# Reading the interface of a minibinder for a LAGLIDADG homing endonuclease

The target is a LAGLIDADG homing endonuclease from the Patescibacteria group, or possibly one domain of it. The site combines an aromatic-rich helical stretch near the N-terminus with neighbouring strands and loops that carry several basic side chains.

Target sequence: MGNTVGSFAEVSKFWQKKWISIKDSLVLTQEQKSVLIGSILGDGTLQLGERGANANFKTEHGLVQKEYVYWKYNIFKPWVFTEPKISYRYKESRERYAKSYWFRTVRHPTLTEFHKRFYENGKKMIPKDIAGDIDALALAVWVMDDGSLNSNQLDISTYSFTLQDIYLLIDALKSNFGLSSKYYRDRDKGYRMYFNKTETRKLISLIKPHVIPNIDYKIRIQQ

The starting design, a helical minibinder of 89 residues: PSRAAVQKLLDELRDLIQRMWAEGEVDSTHEAVIFLRMAREDLRQIRRSGRATEFTLALEIAVEEAIEIARDGLWLNDDDPDAKARRLQ

The predicted pose of the binder on its target:
């Protein structure tokens, strides 16, 4: 812009071209794709815009997971032009405000393609080709989002997924990692996936290099 | 810079944003705000380097005002939740 002076038409064309170039140059790295996949399986959201606008990716976690939100932000930084924001949500059941950290990406056709694969009628689903998307980093992010240890058995919250979806995930984990996972119905809430003690140790060894210190408690086996 | 000059540039910024929205170049109020902040930084660099003119100073003021209006969602009909919350306070 330093050479363009004196008219709005010239300056606005320069800014318009610059903006279009920035958005057109965005391509997911493998690391970004893995974190995106793990987040979609977990707590992250792809949301279509109104009137045909492309999807964006949003992630949000509570106060104690601030560092986890910033970890994802640093990986997605070229897609996110502002630092994570703080939201104060009134919690009626606790009659007080809860603090959360979140960010969202710019909208982009690539994210719309992921939305087409992972959403049906506004609900998350598992595509038949899911095995091609789950590497160790994606698995780590899924566990960091929704995993918990119960008596040295890893358990993943999958309430939004159908039983057919869960069979696809079980098959993908077996195919990709040799992990044997199971599921159970948690009353009327839905299904959860779990790994016995042997499989939990295998899973932890795969993901441990990717688990950030603030969430290490989720994979800390009691001896 | 005169109020009339700033207002004319503000109107032109609104028209630019609405046209970019219509063409799918800006997909949301959030992106419009990012775009305007990028423009603001370019203008700030011009001023800080001693290259400001009356036009770029007026435009910098107009962009500052445009950012606040855009944050309220008044130029795009995209139902942005952050803009909606700001309008309701």
């Amino acid at each position: 812009m330093g050479n363009t002076v004196g008219s709005f038409a010239e300056v606005s064309k320069f800014w318009q071209k610059k903006w279009i170039s920035i958005k057109d140059s965005l391509v997911l790295t493998q690391e970004q794709k893995s974190v995106l996949i793990g987040s979609i399986l977990g707590d992250g959201t792809l949301q279509l815009g109104e009137r045909g606008a492309n999807a964006n990716f949003k992630t949000e976690h509570g106060l104690v997971q601030k560092e986890y939100v910033y970890w994802k932000y640093n990986i997605f930084k070229p897609w996110v032009f502002t630092e994570p924001k703080i939201s104060y949500r009134y919690k009626e059941s606790r009659e007080r405000y809860a603090k959360s950290y979140w960010f969202r990406t710019v909208r982009h056709p690539t994210l719309t393609e992921f939305h087409k694969r992972f959403y049906e009628n506004g609900k998350k689903m598992i595509p038949k080709d899911i095995a091609g998307d789950i590497d160790a980093l994606a698995l780590a992010v899924w566990v960091m989002d929704d995993g918990s240890l119960n008596s040295n058995q890893l358990d993943i919250s999958t309430y939004s997924f159908t039983l057919q979806d869960i069979y696809l995930l079980i098959d993908a984990l077996k195919s990709n990692f040799g992990l044997s996972s199971k599921y159970y119905r948690d009353r009327d809430k839905g299904y959860r996936m779990y790994f016995n003690k042997t499989e939990t140790r295998k899973l932890i060894s795969l993901i441990k290099p990717h688990v950030i210190p603030n969430i290490d408690y989720k994979i800390r086996i009691q001896q | 810079p005169s109020r009339a000059a700033v207002q004319k540039l503000l109107d032109e910024l609104r028209d630019l944003i609405q046209r970019m929205w219509a063409e799918g170049e800006v997909d949301s109020t959030h992106e419009a705000v990012i775009f305007l902040r990028m423009a603001r930084e370019d203008l700030r660099q011009i001023r800080r380097s001693g290259r400001a003119t009356e036009f770029t100073l007026a435009l910098e003021i107009a962009v500052e005002e445009a950012i606040e209006i855009a944050r309220d969602g008044l130029w795009l009909n995209d139902d942005d939740p952050d803009a909606k919350a700001r309008r309701l306070q």

All the structures and binding effects described here are computed, and none has been measured. Each candidate is made from the best design so far, and mutations always refer to the binder.

## 1. D79E

Binder Asp79 sits in a loop, close to the like charge of target Glu50. With glutamate there, predicted binding holds steady, and the starting design stays. Glu79 only grazes Glu50, and since the charge is unchanged, any repulsion probably remains.

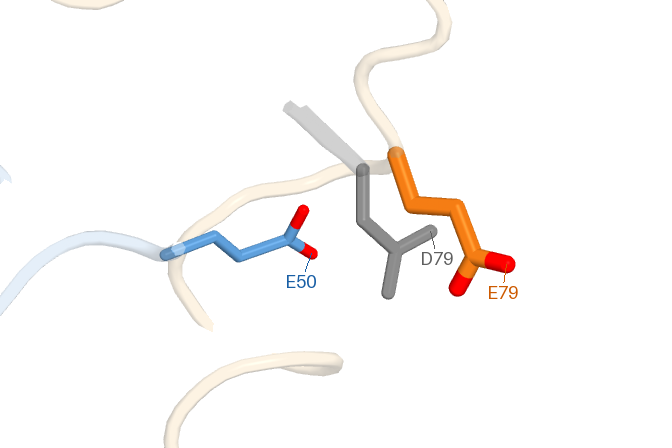
D79E beside target Glu50, with the old side chain in gray, the new one in orange and the target in blue. Throughout, dashed lines are the polar contacts of just the one model drawn; the text follows the consensus of the predictions, so the two can differ.

## 2. E31D/N77W

Glu31, on binder helix 2, rests against target Trp19 and Val106, forms a salt bridge with Lys23 and hydrogen-bonds to the backbone of Arg107. Binder Asn77, in a loop, just brushes target Glu50. For this variant, we'd expect weaker binding than for the starting design.

Asp31 keeps the packing and salt bridge but loses the backbone hydrogen bond, and Trp77 finds no stable partner. Binder Leu16 picks up target Gln16. The shorter acid may fit less well, though either mutation could be responsible.

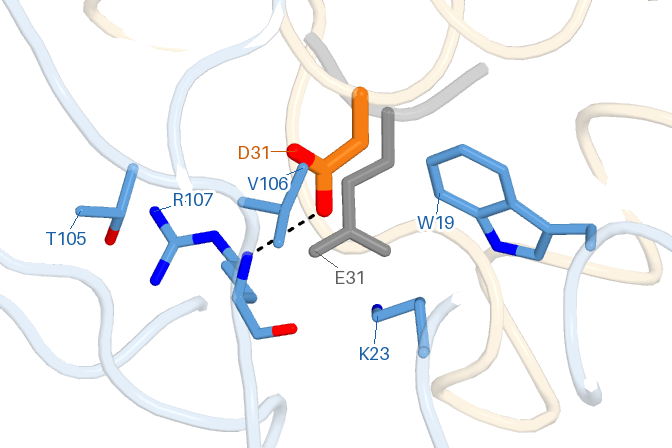
E31D among target Trp19, Lys23, Val106 and Arg107.

## 3. E12Q

Glu12, on binder helix 1, lies against target Phe8. Changing the acid to an amide is predicted to be neutral for binding, so it is not kept. Gln12 makes the same contact, suggesting that the ring uses the side chain's methylenes and cares little about its charge.

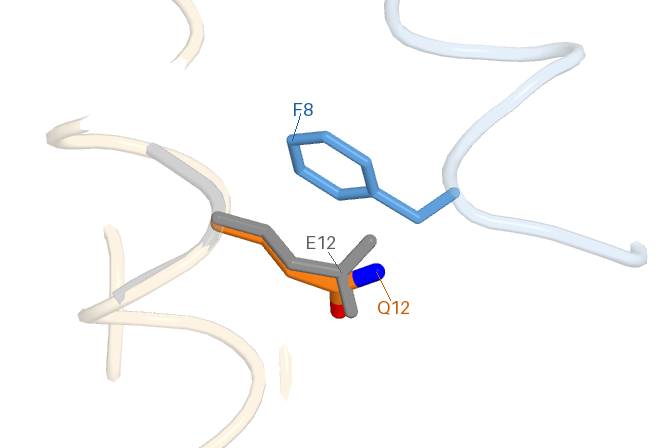
E12Q next to target Phe8.

## 4. E31L/M38F

Both mutations lie on binder helix 2. Leucine replaces the glutamate bonded to target Lys23 and Arg107, and phenylalanine replaces a methionine touching target Trp15, Lys18 and Trp19. In the prediction, the pair hurts binding badly.

No reliable pose emerges, so there are no new contacts to read. Leucine cannot make glutamate's polar interactions, and a rigid ring may not fit where methionine does, but the effects cannot be separated.

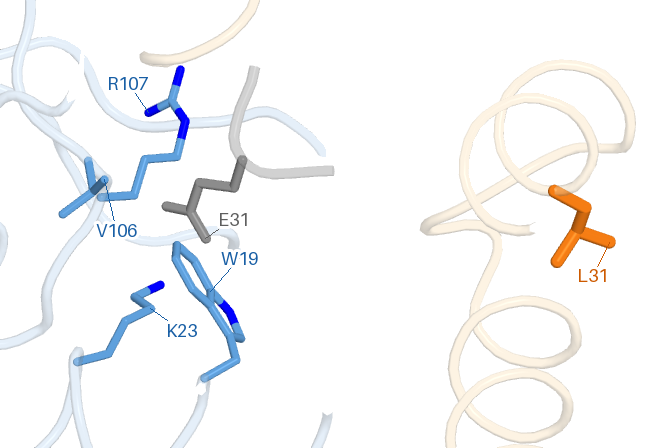
E31L laid onto the earlier design's pose, with target Trp19, Lys23, Val106 and Arg107.

## 5. L59M

Leu59, on binder helix 3, contacts target Phe8 and Trp15. With methionine, computed binding stays level with the starting design, and leucine remains. Met59 meets the same rings, so a flexible hydrophobic side chain of similar size apparently serves equally well.

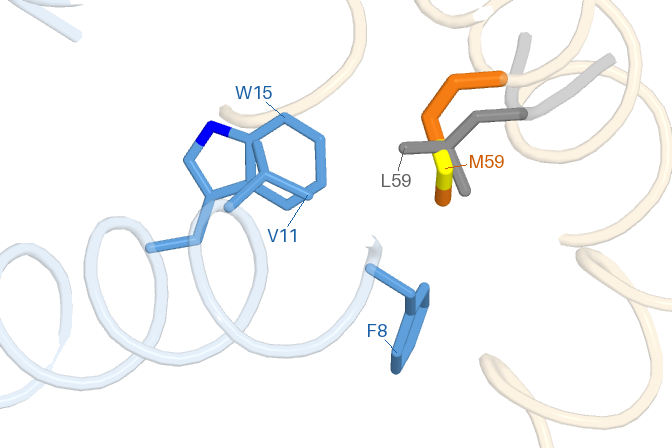
L59M with target Phe8, Val11 and Trp15.

## 6. L59Y

The same leucine, against target Phe8 and Trp15, now becomes a larger aromatic residue. We'd expect binding on par with the starting design, which stays in place.

Tyr59 keeps those partners and adds target Val11. Nearby, binder Phe35 gains target Gln16, and binder Met38 trades target Trp15 for Ile22. The interface seems to absorb the ring by repacking, without net benefit.

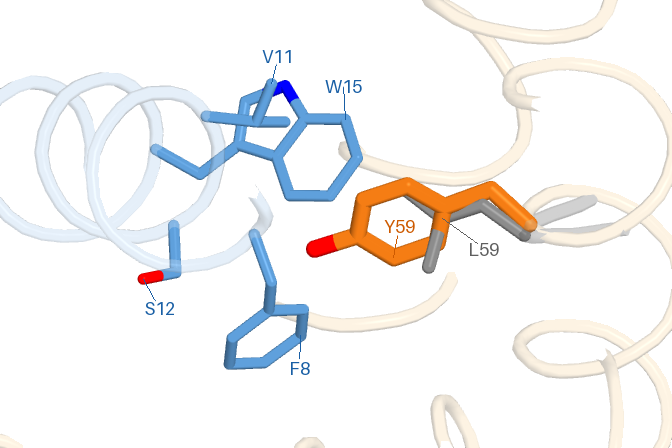
L59Y with target Phe8, Val11, Ser12 and Trp15.

## 7. E31L/R37E

Binder Glu31, the partner of target Lys23 and Arg107, becomes leucine, while Arg37 on the same helix, scarcely in contact with target Thr82, reverses its charge. The combination is predicted to be highly detrimental relative to the starting design.

The binder again cannot be placed with confidence. E31L is shared with candidate 4, making the lost carboxylate the leading suspect, although neither candidate isolates it.

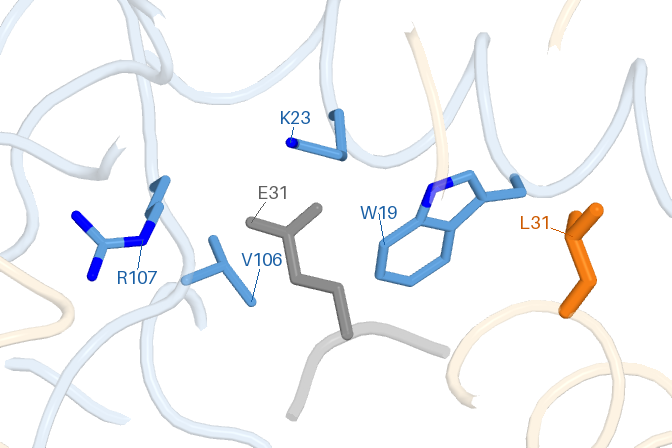
E31L superimposed on the earlier design's pose, near target Trp19, Lys23, Val106 and Arg107.

## 8. E25I/F55L

Binder Glu25, in the loop after helix 1, hydrogen-bonds to target Gln16, makes a backbone hydrogen bond with Trp19 and leans on Ile20. Binder Phe55, on helix 3, covers target Gly6, Ser7 and Phe8. The pair helps modelled binding, and this becomes the best design so far.

Ile25 keeps the backbone bond and the Ile20 contact but gives up Gln16, which binder Leu16 now touches. Leu55 retains only Ser7, and binder Met20 and Met38 come away from target Trp19. Isoleucine may be a better neighbour for the nonpolar Ile20, but the contacts do not readily explain the gain, and neither mutation can take the credit alone.

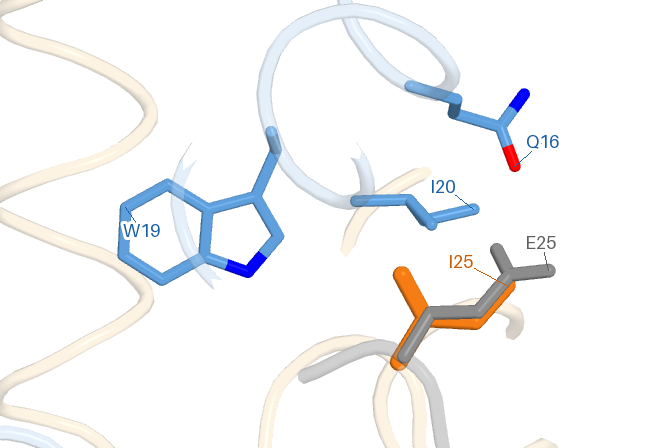
E25I beside target Gln16, Trp19 and Ile20.

## 9. L13V/M20R

On binder helix 1, Leu13 touches target Phe8 and Met20 touches target Gln16. With valine and arginine in their places, predicted binding deteriorates versus the best design so far.

Val13 still reaches Phe8, Arg20 adds a hydrogen bond to Gln16, and binder Met38 regains target Trp19, so the contacts offer no clear cause. Valine's low helix propensity or the cost of desolvating arginine could contribute.

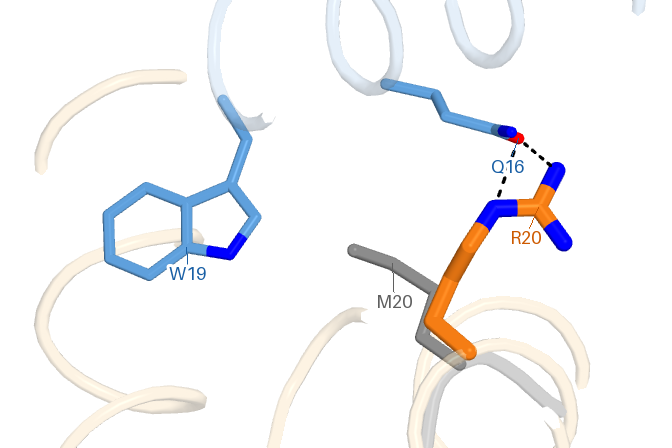
M20R with target Gln16 and Trp19.

## 10. L9Q/I34L

Leu9, on binder helix 1, sits against target Phe8, while Ile34, on helix 2, meets target Trp19 and Phe81. We'd expect this variant to bind more weakly than the best design so far.

Gln9 all but loses Phe8, whereas Leu34 keeps its aromatic partners. Binder Met38 and Asp79 gain contact with target Trp19 and Glu50, respectively. Thinner hydrophobic cover on Phe8 is a plausible cause, though the altered branching at position 34 may also matter.

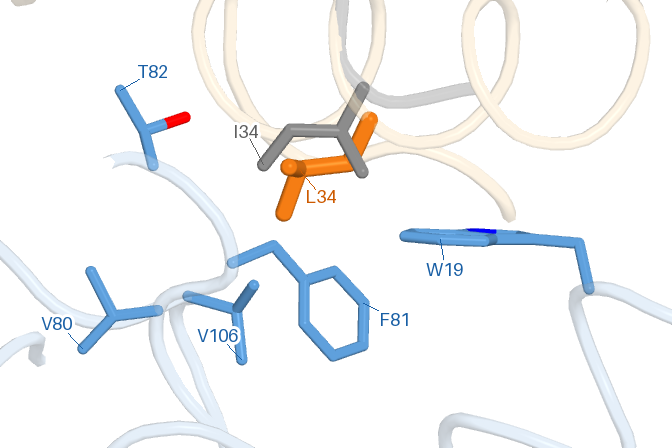
I34L among target Trp19, Phe81, Thr82 and Val106.

## 11. E31D/N77Y

This shortens binder Glu31, which links target Lys23 and Arg107, and puts tyrosine in place of binder Asn77, at the fringe of target Glu50. The pair is computed to be detrimental relative to the best design so far.

Asp31 retains all of glutamate's contacts this time, and Tyr77 remains marginal. Binder Asp27, however, loses its salt bridge to target Lys23 and bonds to Asn54. Binder Val26 and Arg51 also gain target Trp19 and Gly2, respectively. Taken with candidate 2, this hints that aspartate fits only at some cost to the local polar network, but position 77 changes in both.

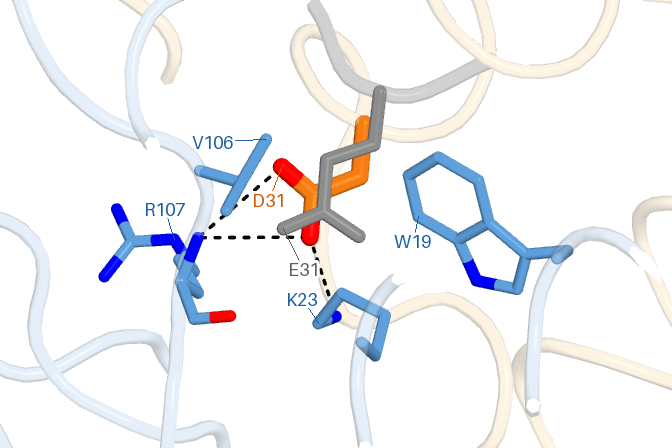
E31D with target Trp19, Lys23, Val106 and Arg107.

## 12. E31W

Here binder Glu31 alone changes, bringing an indole to its niche among target Trp19, Lys23, Val106 and Arg107. Predicted binding suffers severely, and no trustworthy pose is found. This time the loss belongs to position 31, presumably through the missing carboxylate, the added bulk or both.

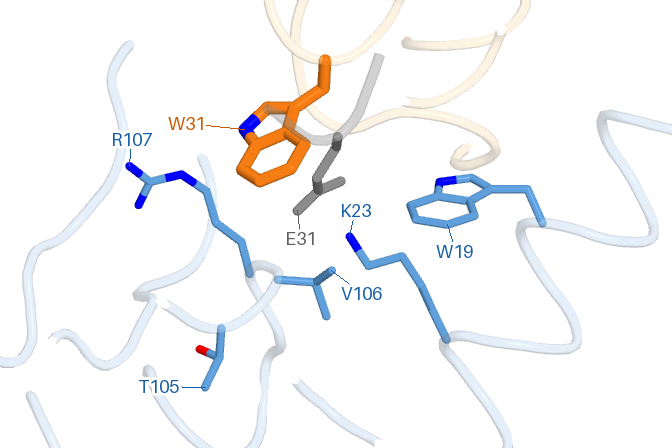
E31W laid onto the earlier design's pose, among target Trp19, Lys23, Val106 and Arg107.

## 13. H30T

His30, early in binder helix 2, lies against target Arg104. With threonine, modelled binding falls below that of the best design so far.

Thr30 makes no persistent contact, probably because it is too short to reach the arginine. New contacts from binder Met20 and Val26 to target Trp19, and from binder Asp79 to target Glu50, evidently do not compensate.

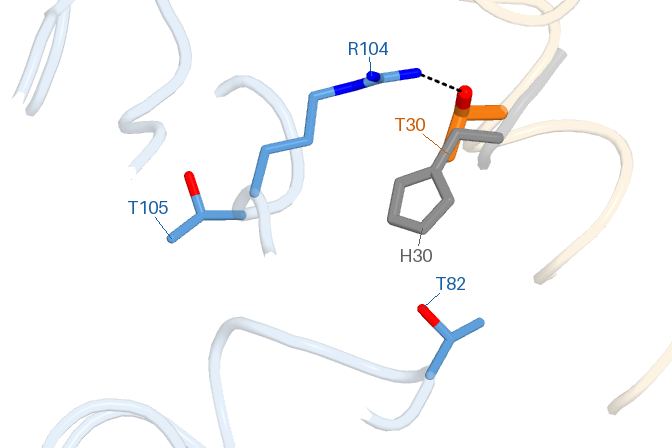
H30T near target Thr82, Arg104 and Thr105.

## 14. L59Y

Tyrosine again replaces binder Leu59 against target Phe8 and Trp15, now in a design carrying E25I/F55L. We'd expect far weaker binding than for the best design so far.

The pose shifts, Tyr59 touches only target Val11, and binder Leu9 loses target Phe8. The same mutation is neutral in candidate 6, so its effect depends on the background. Perhaps the ring is accommodated only with Phe55 a helical turn away, although position 25 differs too.

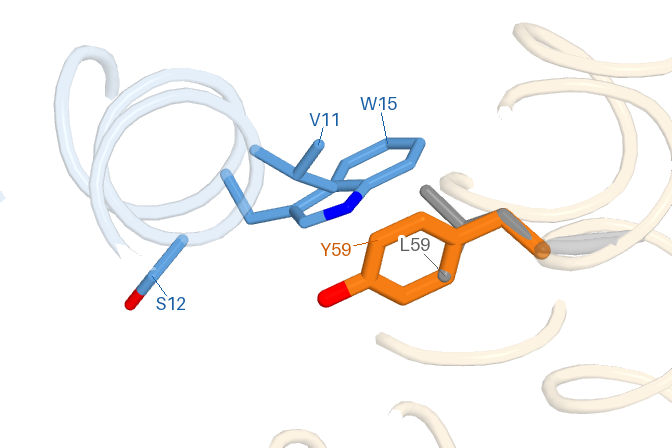
L59Y with the old binder laid onto the new pose, beside target Val11, Ser12 and Trp15.

## 15. F35H

Phe35, on binder helix 2, nestles against target Trp15 and Trp19. Histidine is predicted to be detrimental relative to the best design so far.

The binder adopts a different pose, in which His35 has no consistent target partner. A smaller, more polar ring is probably a poor match for the tryptophan surface.

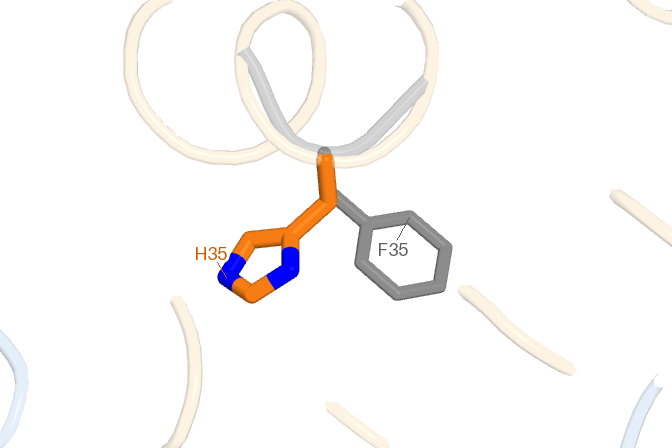
F35H with the old binder laid onto the new pose, and no target residue near enough to draw.

## 16. D82E

In the best design so far, Asp82 on binder helix 4 forms a salt bridge with target Lys85. Lengthening it helps computed binding, and the mutation is carried forward.

Glu82 pairs with both Lys85 and Arg104 of the target and lies along Lys85 and Trp102. The extra methylene likely lets the carboxylate reach between the basic groups while adding some nonpolar contact.

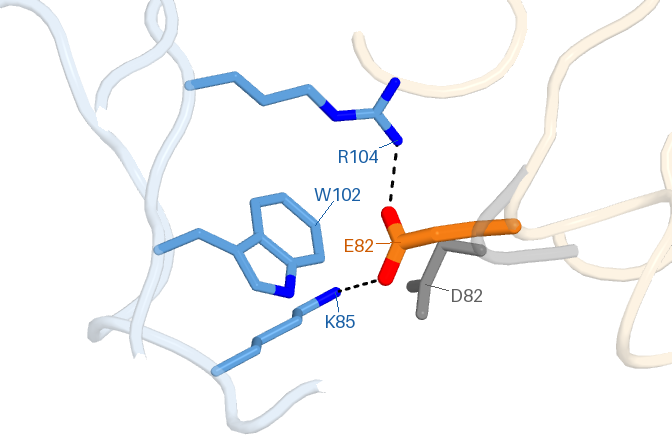
D82E with target Lys85, Trp102 and Arg104.

## 17. D27E

Binder Asp27, in the loop before helix 2, forms a salt bridge with target Lys23 and touches Ala53 and Arg107. With glutamate, predicted binding improves, giving a new best design so far.

Glu27 keeps Lys23 and Arg107 and exchanges Ala53 for target Asn54, hydrogen-bonding to its backbone and side chain. The longer reach appears to engage Asn54 without sacrificing the salt bridge.

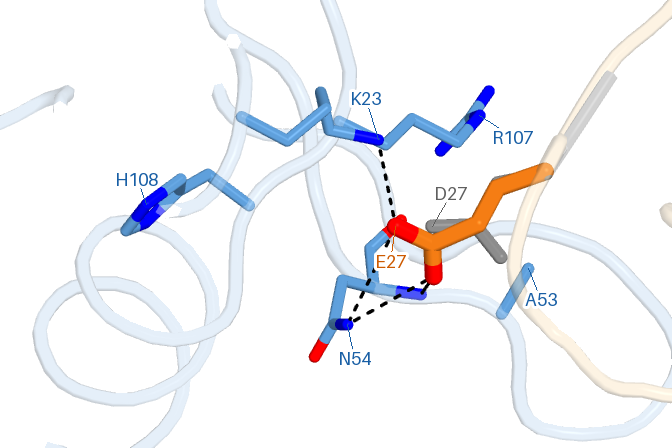
D27E among target Lys23, Ala53, Asn54 and Arg107.

## 18. W21E

Trp21, on binder helix 1, rests on target Arg51. With glutamate, we'd expect binding on par with the best design so far, so tryptophan stays.

Glu21 forms a salt bridge with that arginine, and binder Asn77 gains a backbone hydrogen bond to it. Ion pairing seems to be a roughly even trade for aromatic packing here.

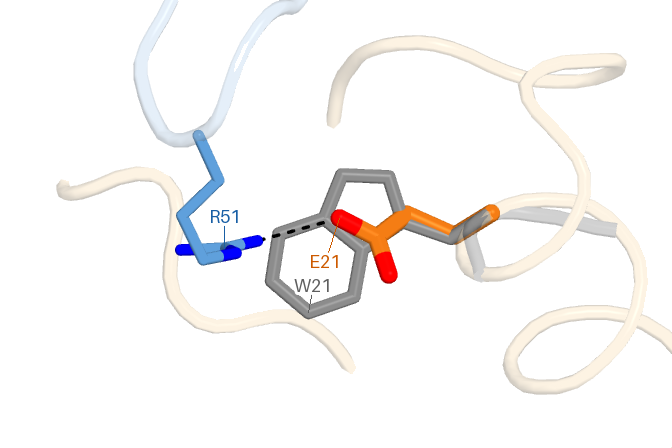
W21E beside target Arg51.

## What this target wants from a binder

The best design overall is candidate 17, which carries E25I/D27E/F55L/D82E. It is predicted to bind far better than the start, with a confidently modelled interface.

Final sequence: PSRAAVQKLLDELRDLIQRMWAEGIVESTHEAVIFLRMAREDLRQIRRSGRATELTLALEIAVEEAIEIARDGLWLNDDDPEAKARRLQ

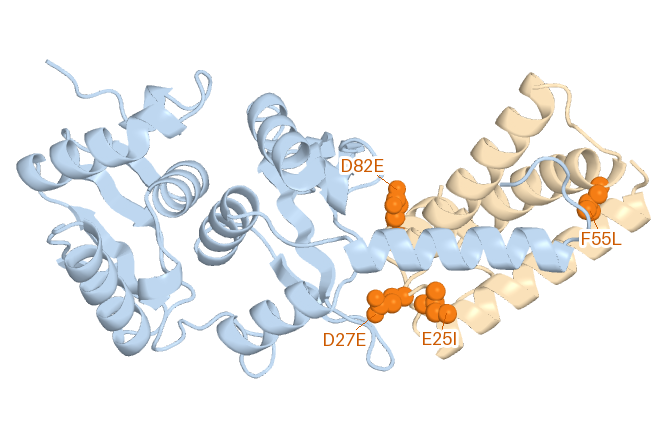
The whole final complex, with the target in pale blue, the binder in pale orange and the side chains that differ from the start as orange spheres.

The predictions favor a hydrophobic face over the target's aromatic residues. Binder Leu9, Leu13, Leu16 and Leu59 surround target Phe8, while binder Ile34, Phe35, Met38 and Leu43 cover the patch formed by target Trp15 and Trp19. Position 35 does better with phenylalanine than histidine. Position 59 is safest as leucine, with methionine tolerated in the starting design and tyrosine neutral or very costly depending on the background. Ile25 and Leu55 are favored as a pair.

Around that face, the predictions favor acids with enough reach: binder Glu27 and Glu31 at target Lys23 and the adjacent loops, and binder Glu82 between target Lys85 and Arg104. Binder His30 is worth keeping against that same arginine. There is more freedom at binder positions 12, 21 and 79, where the substitutions tried make little difference.

The changes to avoid are those that make the hydrophobic face more polar and, above all, those that replace binder Glu31. Every candidate lacking it is predicted to bind worse, and far worse when the replacement has no charge.